# Nanobody variants against the RGS domain of rat RGS18

The target is the RGS domain of rat regulator of G-protein signaling 18 (RGS18).

Target sequence: SFDKLLSHRDGVDAFTRFLKTEFSEENIEFWVACEDFKKCTEPQQLILKAKSIYEKFIKNDAPKEVNLDFHTKEVITKSIAQPTLHSFDAAQSRVCQLMEHDSYKRFLKSEIYLHLI

Starting nanobody, numbered sequentially rather than by an antibody scheme: QVQLQESGGGLVQPGGSLRLSCAASGFFSKDILSSWVRQAPGEGREWVSYIRKREDETEYADSVKGRFTIARDNVKNTLYLLMDSLKSDDTAVYYCARKFRVPLPDGGRRFFVVWGQGTQVTVSS

All structures and outcomes described here are computed predictions, and none has been measured experimentally.

## Trial 1: L33V/R54L

In the starting binder, the first baseline, L33 in CDR1 rests against target F23 and R54 in CDR2 against target D61. With L33V/R54L, predicted binding is essentially unchanged, and the baseline is kept. V33 makes no stable contact and L54 only grazes D61, which suggests that neither original contact is critical.

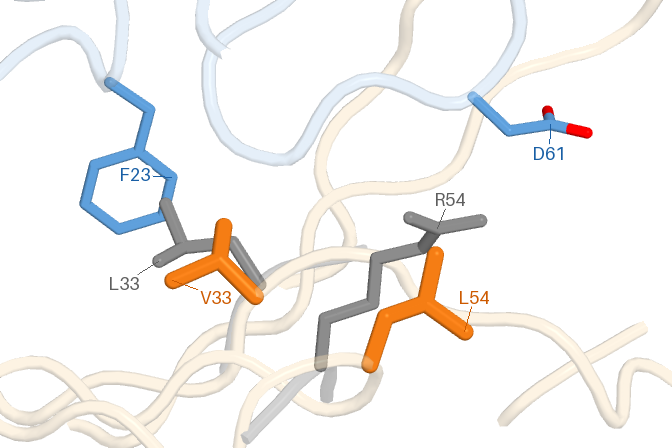
L33V/R54L near target F23 and D61, with old side chains in gray, new ones in orange and target residues in blue. In every panel, a dashed line is a polar contact in that particular model; the text counts only contacts that most of the models share.

## Trial 2: R52V/R101K/R109Q

R52 in CDR2 forms a salt bridge with target E25 and touches P63 and K64. In CDR3, R101 and R109 both pair with target D61 and E65, and R109 lies near the target's like-charged K73. The three mutations improve predicted binding and are carried forward.

V52 only brushes P63. K101 keeps both salt bridges and adds a hydrogen bond to target N60, while Q109 hydrogen-bonds to target K73 and the L68 backbone. Replacing repulsion with a hydrogen bond at position 109 may help, although no mutation is tested separately.

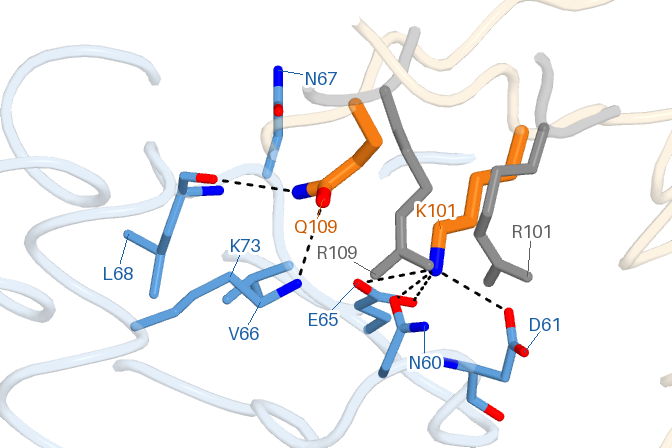
R101K/R109Q with target N60, D61, E65, L68 and K73.

## Trial 3: G107R

G107 in CDR3 makes marginal contact with target F70. The predicted effect of G107R is neutral, so glycine stays. Arginine lies against the F70 ring, but the added contact apparently brings no net benefit.

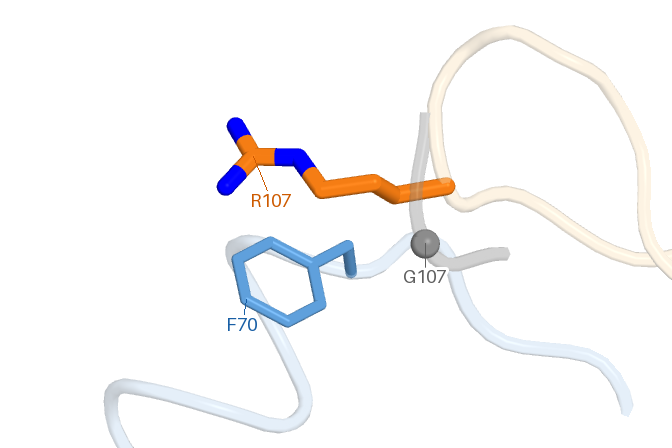
G107R beside target F70.

## Trial 4: G107L

G107L puts a branched hydrophobic side chain on the same glycine next to target F70. Predicted binding is reduced. Leucine finds no lasting contact, and binder R54 now approaches target K59, a like charge. A side chain here may carry a cost that arginine offsets by reaching F70 and leucine does not.

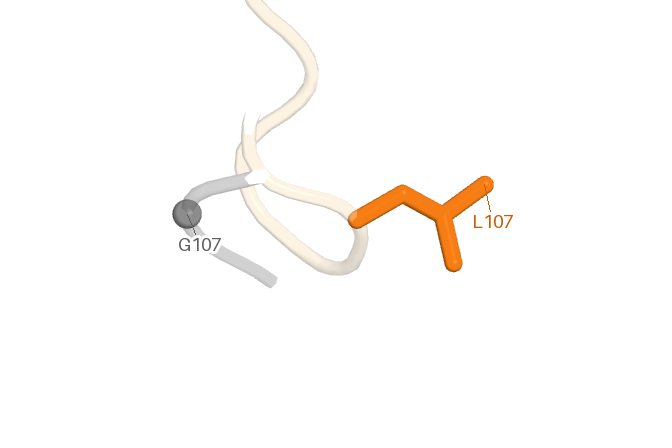
G107L, with the previous binder superimposed on the variant's pose.

## Trial 5: A97I/G107M

Binder A97, at the base of CDR3, contacts target F23, while G107 skims target F70. The predicted effect of A97I/G107M is strongly negative. The variant has no reliable placement on the target. Isoleucine may crowd F23, but methionine at 107 could also be responsible.

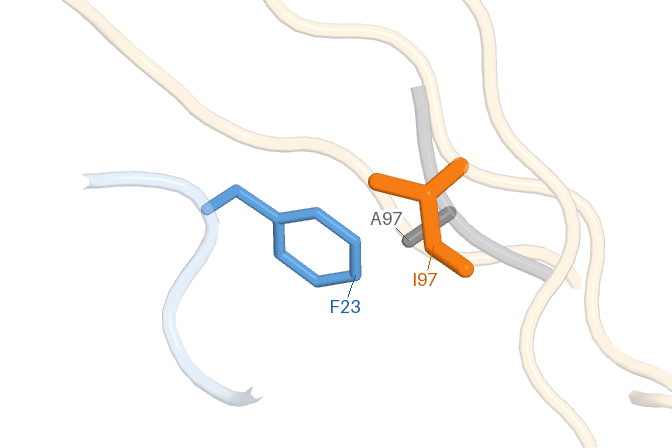
A97I beside target F23.

## Trial 6: T58I/E59Y

In CDR2, T58 has no persistent contact and E59 forms a salt bridge with target K20. T58I/E59Y greatly reduces predicted binding, leaving no dependable model of the complex. Loss of the charge pair is a plausible cause, though a contribution from T58I cannot be excluded.

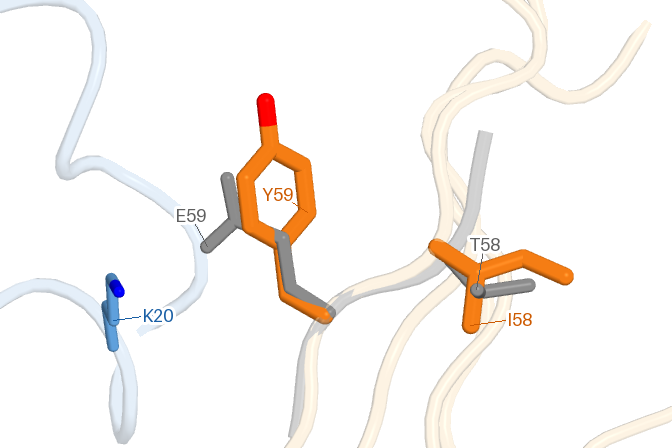
T58I/E59Y near target K20, with the variant superimposed on the baseline pose.

## Trial 7: Y50Q

Y50 in CDR2 hydrogen-bonds to target K64. With Y50Q, predicted binding is improved, and this variant becomes the baseline. Glutamine bonds to target E25 instead. Its smaller, flexible amide seems to suit this polar patch better than a ring, even though binder E59 now sits near the like-charged E25.

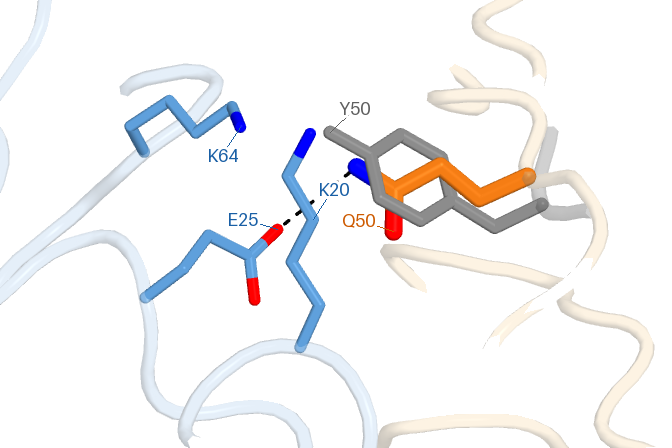
Y50Q with target K20, E25 and K64.

## Trial 8: D106I

D106 in CDR3 lightly touches target F70. D106I has a negative predicted effect. Isoleucine makes no stable contact, and binder Q109 loses its hydrogen bond to target K73. Aspartate may therefore matter indirectly, by supporting the shape of the loop.

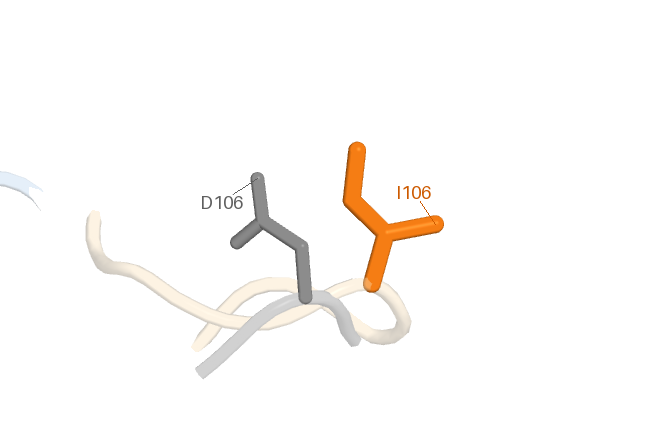
D106I in the binder's CDR3.

## Trial 9: F28P/Q109F

F28 in CDR1 has no regular partner, whereas Q109 in this baseline hydrogen-bonds to target N67, K73 and the L68 backbone. F28P/Q109F reduces predicted binding.

F109 lies along target E65, V66 and N67 and bonds only through its backbone, to N67. Binder F111 also loses contact with E65 and N67. The ring probably substitutes poorly for the amide's hydrogen bonds, although proline could also disturb CDR1.

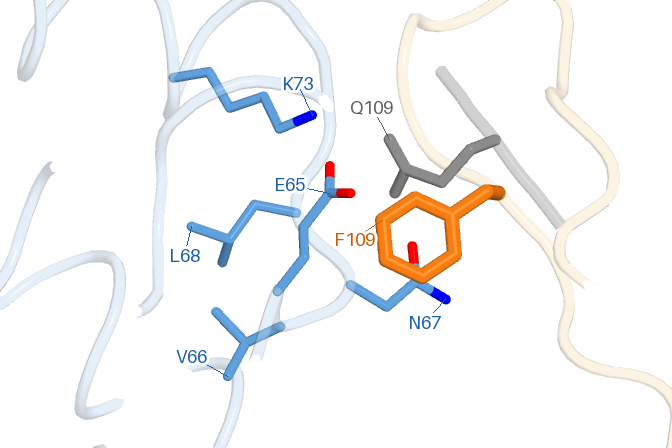
Q109F with target E65, V66, N67, L68 and K73.

## Trial 10: E59Y/Q109F

Binder E59 now pairs with target K20 and K64, and Q109 bonds to target N67, L68 and K73. Predicted binding is sharply reduced by E59Y/Q109F. F109 sits as in trial 9, Y59 has no steady partner, and the hydrogen bonds from binder Q50 to target E25 and from binder K101 to target N60 disappear. Weakening two polar patches at once may explain the size of the loss.

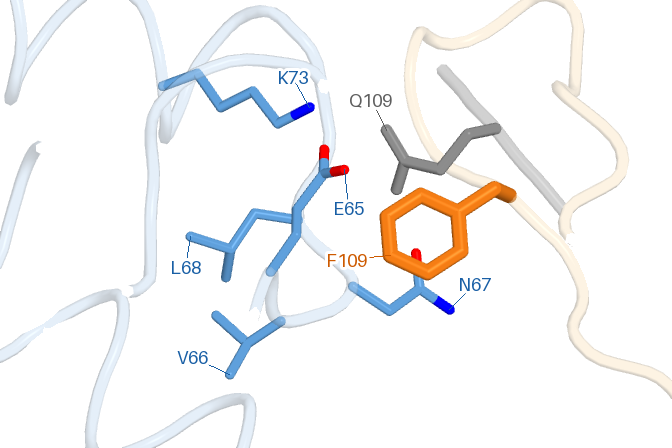
Q109F, from the E59Y/Q109F variant, beside target E65 to L68 and K73.

## Trial 11: E59D/D106S

E59D shortens the acid that bridges target K20 and K64, and D106S replaces the aspartate bordering target F70. The predicted effect is negative. D59 pairs only with K20, and S106 still grazes F70. Either the shorter reach at 59 or altered loop behavior at 106 could account for this.

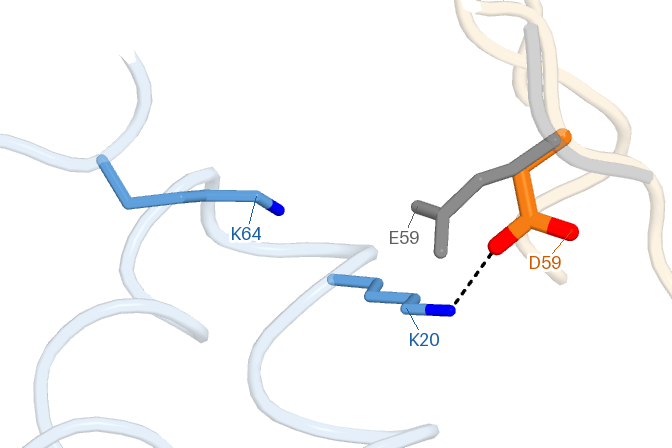
E59D with target K20 and K64.

## Trial 12: V52R/K101R

Binder V52 rests on target P63, and K101 engages target N60, D61 and E65. Restoring both starting arginines has a positive predicted effect and gives a new baseline.

R52 regains its salt bridge to target E25, its hydrogen bond to the P63 backbone and its contact with K64. R101 keeps lysine's polar partners and now fits closely against N60 and D61 as well as E65. Broad guanidinium groups plausibly suit these acidic patches, though the two contributions cannot be separated.

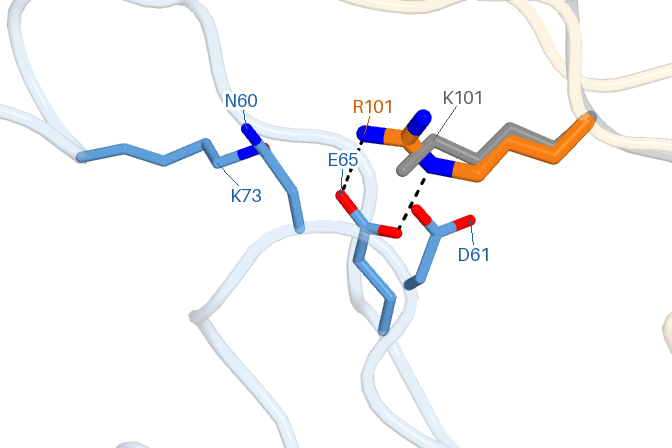
K101R with target N60, D61, E65 and K73.

## Trial 13: G107A

G107A adds a methyl group to the glycine at the edge of target F70. Predicted binding is greatly reduced. Alanine has no stable contact, binder R101 loses target N60, and binder Q109 loses its bond to target N67. As with leucine, a side chain that gains nothing from F70 may unsettle the loop, but the contacts do not explain why this small one costs so much.

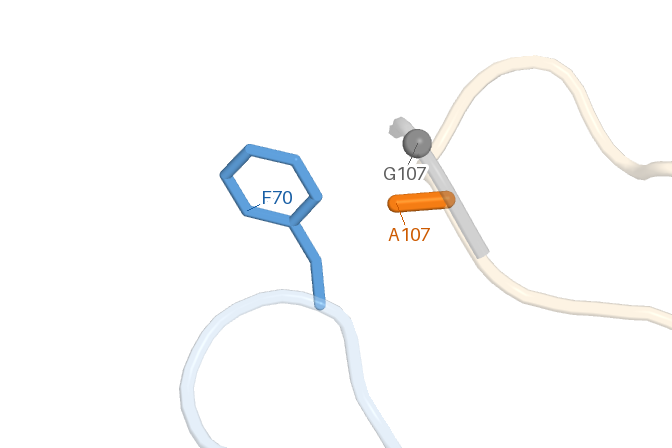
G107A beside target F70.

## Trial 14: S35M/R52Y/Q109N

Binder S35 touches target F23, R52 bonds to target E25 and P63, and Q109 to target N67, L68 and K73. Together the mutations have a strongly negative predicted effect.

M35 still meets F23, Y52 lies against target P63 and K64 without arginine's polar bonds, and N109 offers only a backbone hydrogen bond to N67. Binder R101 also loses target N60. The missing polar bonds are a likely cause, with no single mutation isolated.

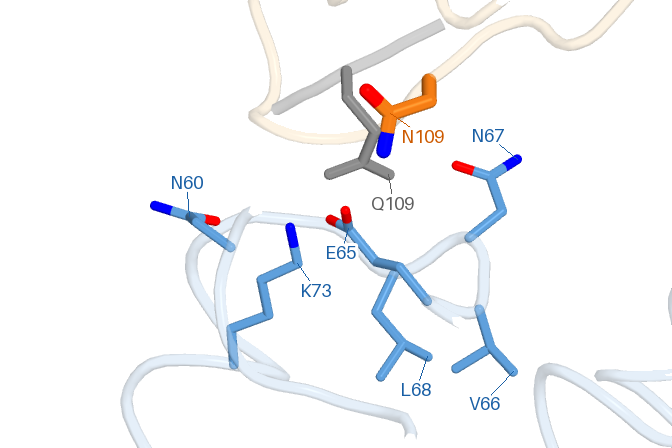
Q109N with target N60, E65 to L68 and K73.

## Trial 15: K99T/V113I

In CDR3, K99 pairs with target E26 and hydrogen-bonds to the backbone of target F23, which binder V113 also touches. K99T/V113I substantially reduces predicted binding. Both new residues contact F23, but lysine's polar bonds are gone and the binder shifts, with its R101 leaving target N60 and picking up E26. This suggests that K99 helps set the pose, although extra bulk at 113 may contribute.

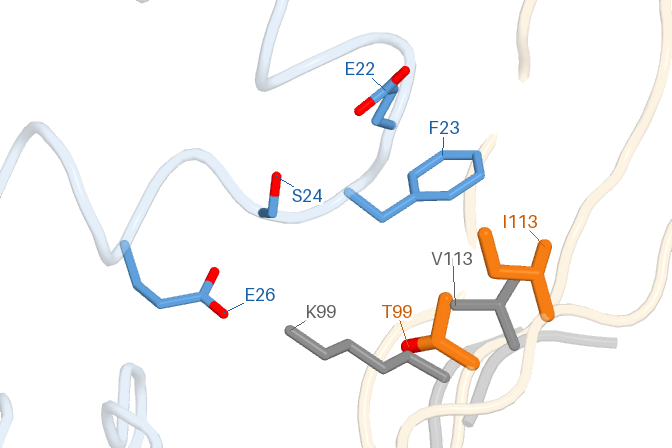
K99T/V113I with target E22, F23, S24 and E26.

## Trial 16: I32V/D106G/Q109F

Binder I32 has no consistent contact, D106 skims target F70, and Q109 bonds to target N67, L68 and K73. The combined predicted effect is strongly negative. F109 again trades side-chain hydrogen bonds for packing, and binder R101 loosens its contact with target N60 and D61. All three Q109F variants fare poorly, which implicates phenylalanine, though each carries other mutations.

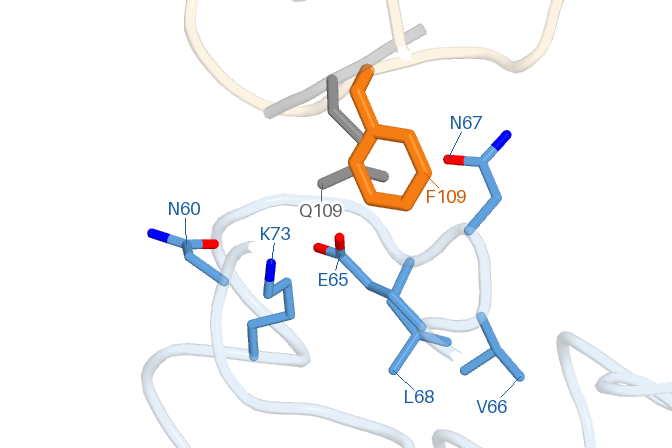
Q109F with target N60, E65 to L68 and K73.

## Trial 17: Q50Y/E59Y/F100L

Binder Q50 bonds to target E25 and E59 pairs with target K20, while F100 in CDR3 has no stable contact. With all three replaced, predicted binding is greatly reduced, and no well-defined complex emerges. Removing two polar CDR2 contacts is a reasonable explanation given trials 6, 7 and 10, but the role of F100L is unknown.

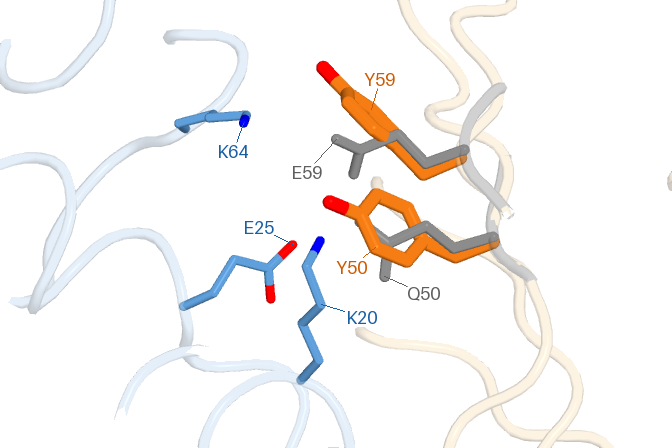
Q50Y/E59Y near target K20, E25 and K64, with the variant superimposed on the baseline pose.

## Trial 18: G108R

G108 in CDR3 just reaches target F70. The predicted effect of G108R is negative. Arginine contacts target L68 and D69, and the loop gains backbone hydrogen bonds, but binder R101 loses target N60 and its close fit against D61. The new contacts appear to come at the expense of more useful ones.

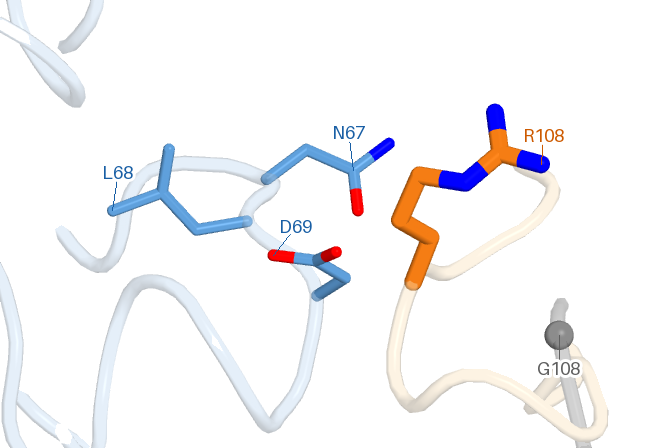
G108R near target N67, L68 and D69, with the previous binder superimposed on the variant's pose.

## Final design: Y50Q/R109Q

The best design is the variant from trial 12, with predicted binding greatly improved over the start. Because positions 52 and 101 return to arginine, its only net mutations are Y50Q/R109Q.

Final sequence: QVQLQESGGGLVQPGGSLRLSCAASGFFSKDILSSWVRQAPGEGREWVSQIRKREDETEYADSVKGRFTIARDNVKNTLYLLMDSLKSDDTAVYYCARKFRVPLPDGGQRFFVVWGQGTQVTVSS

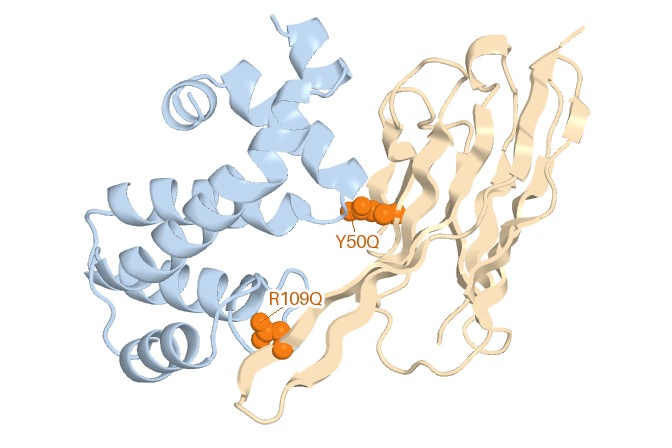
The final complex, with the target in pale blue, the binder in pale orange and the Y50Q/R109Q side chains as orange spheres.

## What the target wants from a binder

The predictions favor a largely hydrophobic pocket around target F23, formed by binder L33, S35, V37, A97, V113 and W115. Binder W47 covers target K20 and T21, and binder F111 covers target E65 and N67. Valine is tolerated at 33, whereas larger residues at 35, 97 and 113 appear only in unfavorable combinations.

Around this pocket, they favor long polar side chains matched to the target's charges. In CDR2, E59 meets target K20, while Q50 and R52 share target E25. In CDR3, K99 engages target E26 and the F23 backbone, and R101 engages target N60, D61 and E65. A neutral glutamine at 109 suits target N67, L68 and K73.

The predictions argue against aromatic replacements at binder positions 50, 52, 59 and 109, although only position 50 is tested alone. They also favor keeping binder D106, G107 and G108. These residues hardly contact the target, yet every variant that alters them, apart from G107R, reduces predicted binding.